# Two-helix minibinder against a Chryseobacterium DUF3108 protein

The target is a DUF3108 domain-containing protein from Chryseobacterium, possibly shown here as a single domain. The binder is a 63-residue minibinder whose two helices both contact the target. Structures and outcomes alike are computed: a model scores predicted interfaces, and nothing here is measured.

Target sequence: MKIYLAFLLTIFSQVVFAQINDGNIRLKTLQKSNIGKNYVYGKWNGKGGMETHLTYLGNVKTKKGKTYKIMTSVWLWGLSRRATNKILIFNNLNQYIGEYSVTMISDLPKKLKNGILIFENKNNDCDQKVSSKINFKNGIPKEFFRECKKGSGGIYEFYSF

Starting design: MTEAERRAAIREKWAELDALQDLYKVYGPAYNQDPGNEVLERIVETLDAEQERIQGEIRELNQ

In the starting pose, the binder's helix 1 runs from the target strands around E143 and I155, where R7 sits, to the loop at N45 to G49, where N32 sits. Between them, W14 packs on S101 and V102, and Y24 packs on G48, M50, W77 and G78. Helix 2 covers the neighbouring edge: D48 lies at L79 and S80, E52 pairs with R82, and Q55 reaches the backbone of A83.

Each round below changes the best design so far, and a change is carried forward only if the model ranks it higher.

## D48K

Binder residue D48, on helix 2, packs on target L79 and hydrogen-bonds through its side chain to the backbone of L79 and S80. The mutation puts a longer, positively charged lysine there.

In this model, D48K appears to leave the binder far worse at binding the target, so the starting design stays the best so far. The model finds no placement for K48 that it trusts. A likely reason is that a long positive side chain fits poorly at a spot with target R82 nearby.

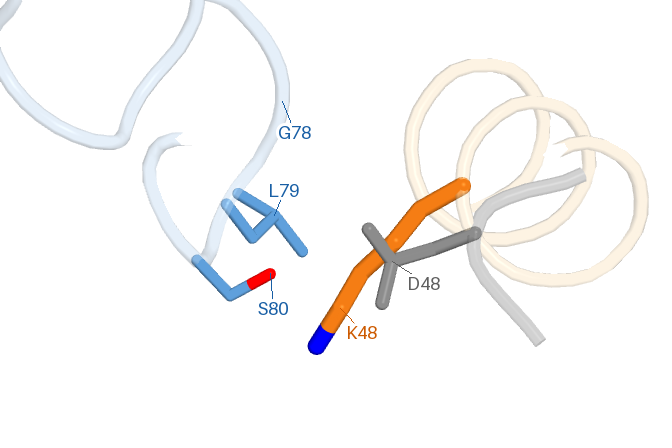
Close-up of D48K, with the old side chain in gray, the new one in orange and target residues G78, L79 and S80 in blue. These views use one predicted model apiece and draw its polar contacts as dashes; the text counts only contacts that most of the models share.

## K25L

K25, on helix 1, packs on target W75. Leucine removes its charge and shortens the side chain.

The K25L variant is likely to bind the target about as well as the best design so far, which is kept. L25 still packs on W75 and adds A18 and M50. The lysine's carbon chain can probably cover the tryptophan much as leucine does, so little changes overall.

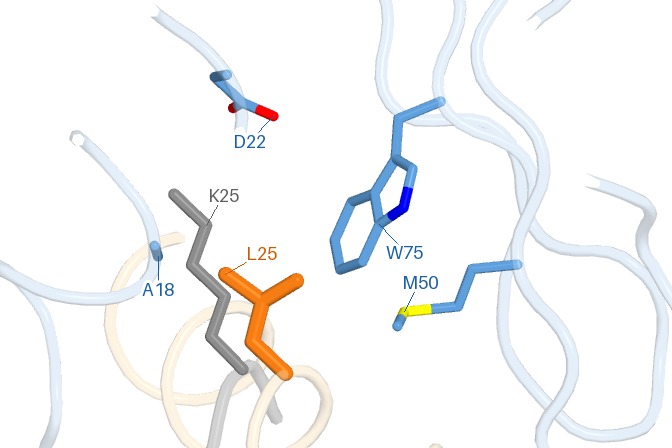
Close-up of K25L beside target residues A18, D22, M50 and W75.

## R11I and P29Q

Two helix 1 mutations come together. R11 forms a salt bridge with target E157 and packs on Y159; P29 packs on M50. They become isoleucine and glutamine.

Scored R11I with P29Q. Predicted verdict: a gain, and the pair is carried forward. The contacts do not explain it. I11 has no steady contact with the target, and Q29 only grazes G48 and M50. The binder shifts in its pose, V26 gains packing on I20, and contacts from R7, W14 and Q21 are lost. The two mutations cannot be credited separately.

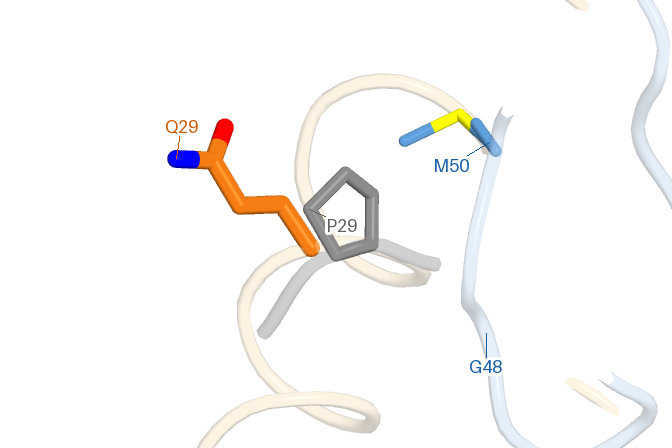
Close-up of P29Q near target residues G48 and M50, with the old binder laid onto the new pose.

## D22G and Q51M

Binder residue D22, on helix 1, has no steady contact with the target. Q51, on helix 2, packs on target W77 and R82. They become glycine and methionine.

Under D22G and Q51M, interaction with the target is predicted to be favoured, and both mutations are carried forward. M51 now packs on W75 and W77. The pose shifts again: I11 reaches Y159, E52 packs on R82 and Q55 packs on W77, while V44 lets go of L79. A greasy methionine plausibly suits two tryptophans better than a polar glutamine does, but D22G came along with it, so the gain belongs to the pair.

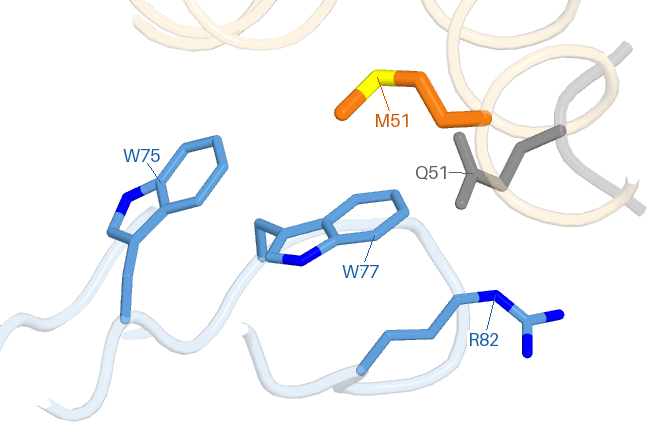
Close-up of Q51M beside target residues W75, W77 and R82.

## D48N

In the shifted pose, D48 packs on target G78 and L79, hydrogen-bonds to the backbone of L79 and forms a salt bridge with R82. Asparagine is nearly the same size but uncharged.

Engineered into the best design so far, the D48N mutation is predicted to tighten binding to the target, and it is carried forward. N48 keeps the packing and the backbone hydrogen bond but gives up the salt bridge. Nearby, E52 gains packing on W77 and a hydrogen bond to S80, although R59 now sits close to the like charge of R82. The position seems to need a compact polar side chain more than a negative charge, which also fits the poor result for lysine.

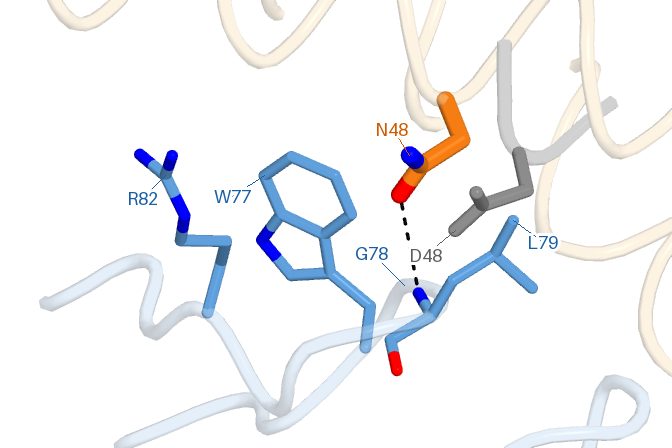
Close-up of D48N beside target residues W77, G78, L79 and R82.

## Q55F

Q55, on helix 2, packs on target W77 and hydrogen-bonds to R82 and to the backbone of A83. Phenylalanine is bulkier and cannot form those side-chain hydrogen bonds.

In this model, Q55F appears to leave the binder worse at binding the target, so Q55 stays. F55 only brushes A83 and T103, and a new contact between D18 and F161 does not make up the difference. The loss of both hydrogen bonds is the likely reason.

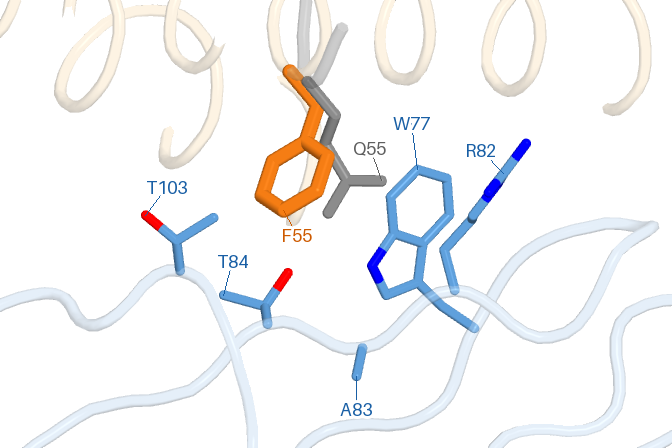
Close-up of Q55F beside target residues W77, R82, A83, T84 and T103.

## Q29G

Q29, near the end of helix 1, makes only light contact with target Q19, I20, G48 and M50. Glycine removes the side chain altogether.

The Q29G variant is likely to bind the target about as well as the best design so far, which is kept. G29 still grazes G48 and M50. The glutamine side chain had little hold on the target, so there was probably little to lose.

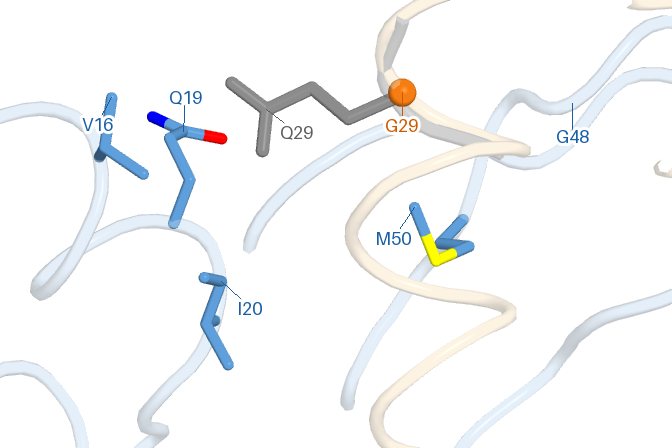
Close-up of Q29G near target residues V16, Q19, I20, G48 and M50.

## Y24Q and Y31S

Both mutations remove an aromatic ring from helix 1. Y24 packs on target M50, W75, W77 and G78 and hydrogen-bonds to the backbone of G78. Y31 packs on K47.

Scored Y24Q with Y31S. Predicted verdict: a large loss, and neither is kept. Q24 holds on to W75 alone, and S31 has no steady contact. N32 also loses its backbone-to-backbone hydrogen bond with K47, and N48 loses its hydrogen bond to the backbone of L79. The missing aromatic surface is a likely cause, though this round cannot divide the damage between the two positions.

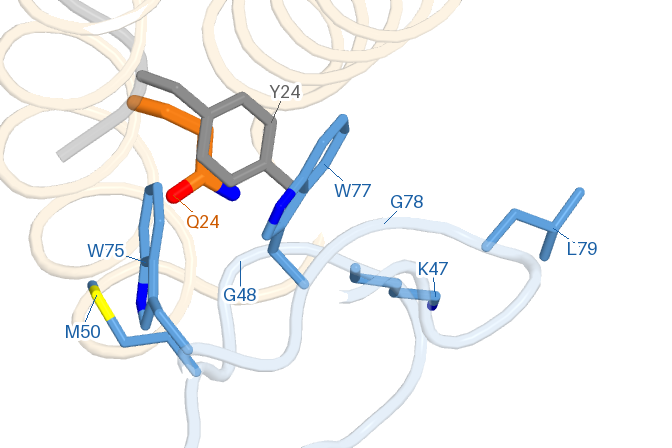
Close-up of Y24Q beside target residues K47, G48, M50, W75, W77, G78 and L79.

## Q29H and Q55N

Q29 again starts from light contacts around target G48 and M50, and Q55 from its packing on W77 and its hydrogen bonds to R82 and the A83 backbone. They become histidine and asparagine.

Under Q29H and Q55N, interaction with the target is predicted to be disfavoured, and the best design so far is unchanged. H29 still only grazes the target, while N55 barely reaches W77 and loses both hydrogen bonds. Asparagine is probably too short here. Position 29 had already tolerated glycine, so Q55N is the likelier culprit, though it was not tested alone.

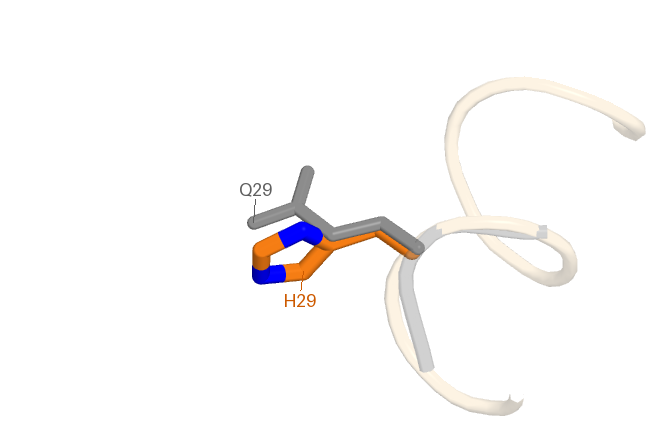
Close-up of Q29H, with the old binder laid onto the new pose and no target residue close enough to be drawn.

## G28Y and E45R

G28, on helix 1, lightly touches target K47, G48 and M50. E45, on helix 2, just reaches L79. They become tyrosine and arginine.

Engineered into the best design so far, G28Y and E45R are predicted to loosen binding to the target by a wide margin, and both are dropped. Y28 does gain contacts, packing on G48, G49 and M50 and hydrogen-bonding to the backbone of G49. However, Y24 loses its packing on W77 and G78 and its hydrogen bond to the backbone of G78. The bulk of a tyrosine at position 28 may disturb Y24, but E45R could also contribute.

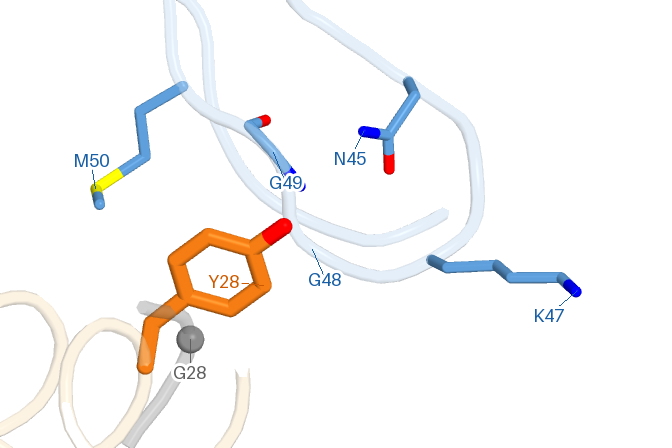
Close-up of G28Y beside target residues N45, K47, G48, G49 and M50.

## E45D and E52Q

E45 makes slight contact with target L79. E52, also on helix 2, packs on W77 and R82, hydrogen-bonds to S80 and forms a salt bridge with R82. Aspartate shortens the first side chain; glutamine removes the charge from the second.

In this model, E45D with E52Q appears to leave the binder far worse at binding the target, so both glutamates stay. D45 touches L79 as lightly as before. Q52 still packs on and hydrogen-bonds to R82, but the salt bridge and the contacts with W77 and S80 are gone. Losing the negative charge opposite R82 is the likelier cause, though the pair was not separated.

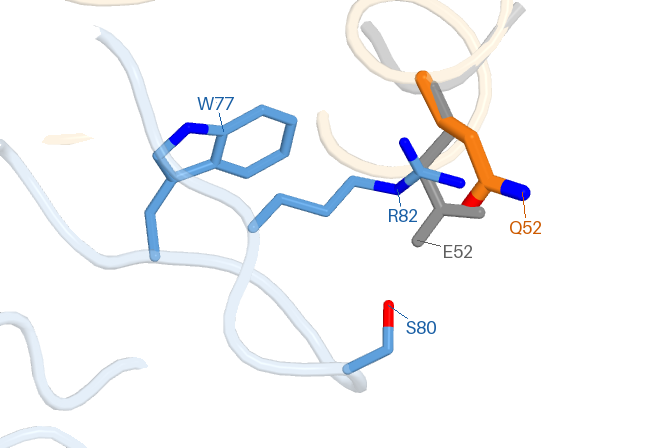
Close-up of E52Q beside target residues W77, S80 and R82.

## Q21S

Q21, on helix 1, packs on target W75. Serine is polar too, but much smaller.

The Q21S variant is likely to bind the target more avidly than the best design so far, and it is carried forward. S21 still packs on W75, so the contacts do not account for the gain. One possibility is that a smaller side chain simply fits more easily beside the tryptophan.

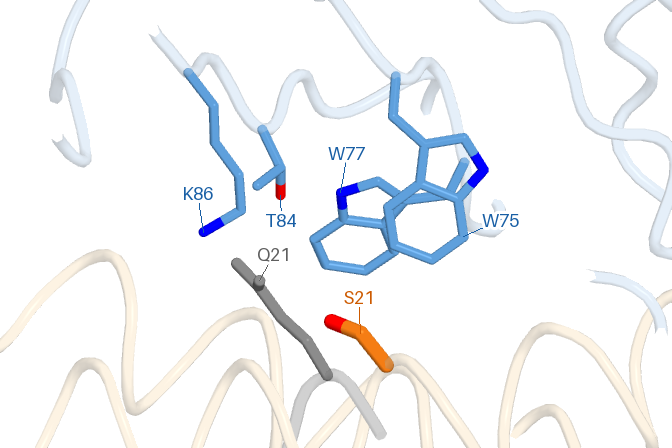
Close-up of Q21S beside target residues W75, W77, T84 and K86.

## E50R

E50, on helix 2, has no steady contact with the target. Arginine reverses its charge.

Scored E50R. Predicted verdict: neutral, and the best design so far stays as it is. R50 makes no steady contact either, though K25 on the other helix now packs on target D22. A side chain that does not engage the target would be expected to matter little, even with its charge reversed.

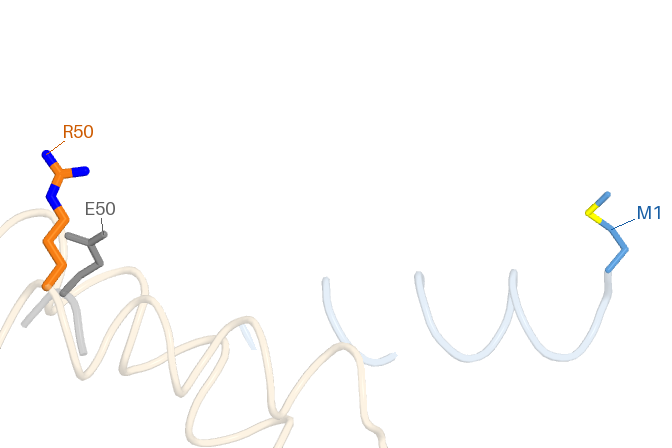
Close-up of E50R near target residue M1.

## Y31W

Y31, on helix 1, packs on target K47. Tryptophan offers a larger aromatic surface.

Under the Y31W variant, interaction with the target is predicted to be unaffected, so the tyrosine stays. W31 packs on K47 and also reaches L79. Either ring can probably cover the lysine, and the extra contact seems to add little.

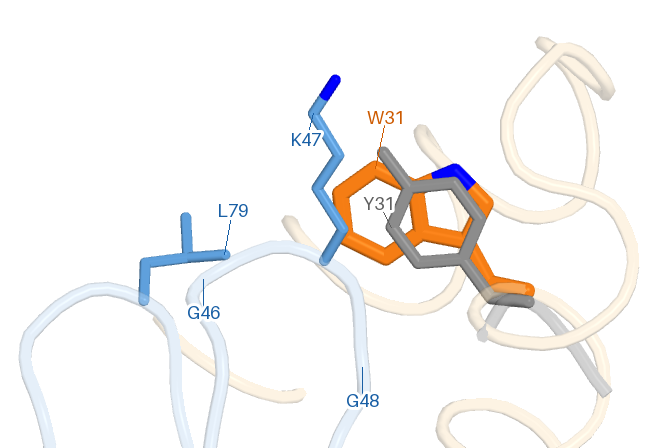
Close-up of Y31W beside target residues G46, K47, G48 and L79.

## Q29G and Y31W

This round combines two mutations already seen separately. Q29 grazes target G48 and M50, and Y31 packs on K47.

Engineered into the best design so far, the pair is predicted to preserve binding to the target, and neither mutation is carried forward. G29 keeps its light touch, while W31 packs on K47, G48 and L79. N32 loses its backbone-to-backbone hydrogen bond with K47, which may offset the tryptophan's added packing.

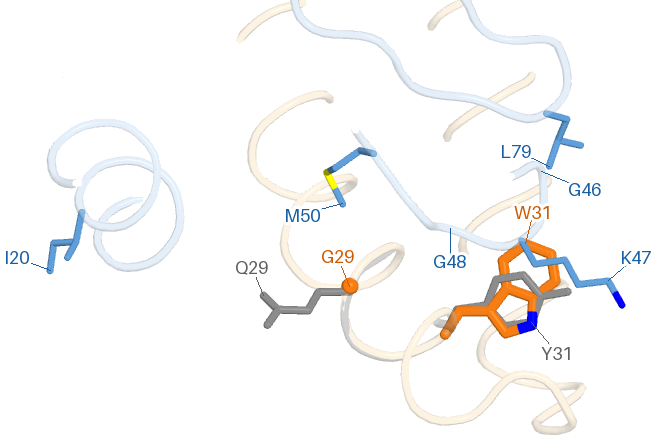
Close-up of Y31W and Q29G beside target residues I20, G46, K47, G48, M50 and L79.

## R59L

R59, on helix 2, packs on target T103 but sits close to R82, which carries the same charge. Leucine is neutral and shorter.

In this model, R59L appears to leave the binder no better or worse at binding the target, so R59 remains. L59 escapes the like charge but touches T103 and M104 only lightly. Less repulsion and weaker packing may roughly cancel.

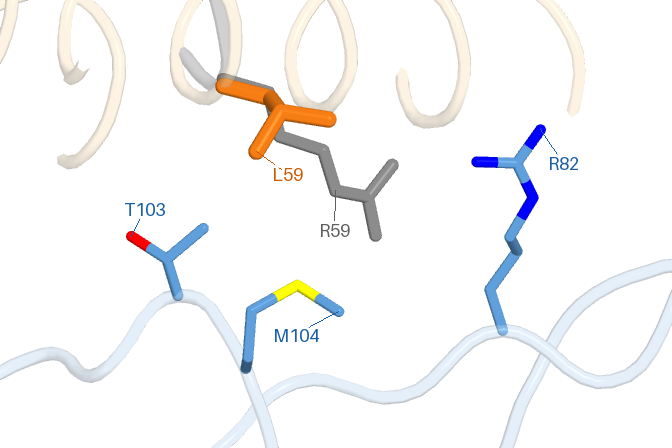
Close-up of R59L beside target residues R82, T103 and M104.

## N32W and N62T

N32, on helix 1, packs on target G48 and G49, hydrogen-bonds to N45 and shares a backbone-to-backbone hydrogen bond with K47. N62, on helix 2, hydrogen-bonds to T103. They become tryptophan and threonine.

The N32W and N62T variant is likely to bind the target about as well as the best design so far, which is kept. W32 still packs on both glycines but loses its hydrogen bonds, and T62 barely meets T103. The tryptophan's larger surface may compensate for the lost polar contacts, though the two effects were not separated.

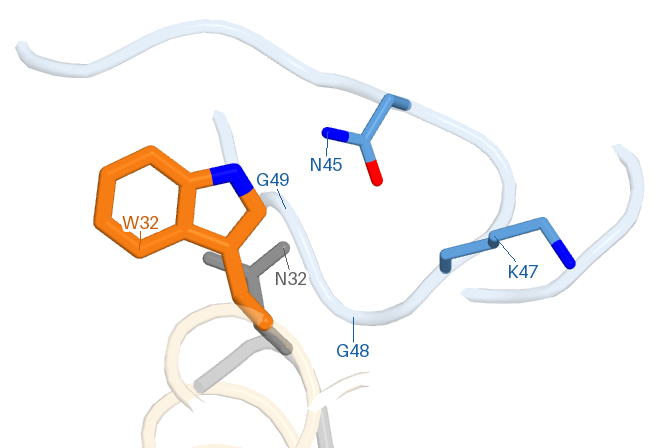
Close-up of N32W beside target residues N45, K47, G48 and G49.

## L20V and Y27I

L20 and Y27, both on helix 1, have no steady contact with the target. Valine and isoleucine are smaller greasy replacements.

Scored L20V with Y27I. Predicted verdict: a large loss, and neither is kept. The new residues do not touch the target either, yet the pose shifts. R7 loses its salt bridge with E143 and its packing on I155, W14 loses V102, and K25 ends up near the like charge of target R26. The original side chains may help hold the binder's own shape, with the pair too small to replace them.

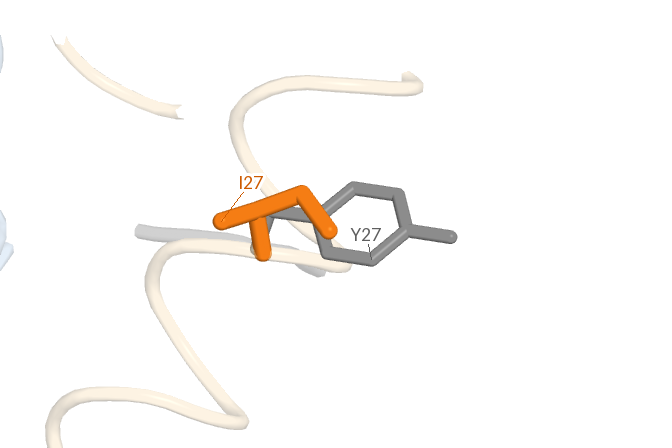
Close-up of Y27I, with the old binder laid onto the new pose and no target residue close enough to be drawn.

## The final design

The best design overall carries R11I, Q21S, D22G, P29Q, D48N and Q51M. The model ranks it far above the starting design and is confident in its predicted interface.

Final design: MTEAERRAAIIEKWAELDALSGLYKVYGQAYNQDPGNEVLERIVETLNAEMERIQGEIRELNQ

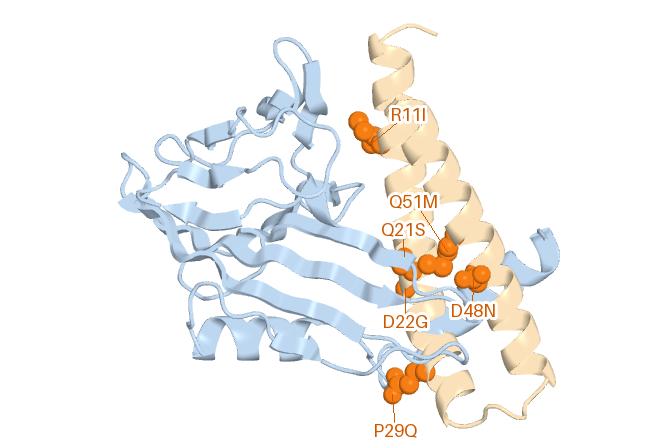
The whole final complex, with the target in pale blue, the binder in pale orange and the side chains that differ from the start as orange spheres.

## What this target wants from a binder

The predictions favor an aromatic and greasy centre framed by well-placed polar contacts. On helix 1, Y24 covers target M50, W75, W77 and G78, and losing it along with Y31 is predicted to be costly. Position 31 accepts either tyrosine or tryptophan over K47. On helix 2, methionine at 51 suits W75 and W77, although its gain came together with D22G. Beside W75, a small serine at 21 is preferred to glutamine, while position 25 takes lysine or leucine.

The polar positions are more exacting. Position 48 favors a compact, neutral asparagine that hydrogen-bonds to the L79 backbone; lysine there is best avoided. Position 55 favors glutamine, which reaches both R82 and the A83 backbone. Phenylalanine does worse, and so does asparagine in a paired test. E52 is best left negatively charged opposite R82, though the evidence comes from a round that also changed E45.

W14 and R7 were never mutated, but in the final pose W14 packs on T84, S101 and V102, and R7 meets E143, E157 and I155, so they are sensible to keep. Positions 29, 50 and 59 look tolerant of the changes tried. The predictions also advise against adding bulk at G28, which was tested only alongside E45R, and against shrinking L20 and Y27 together, even though neither touches the target.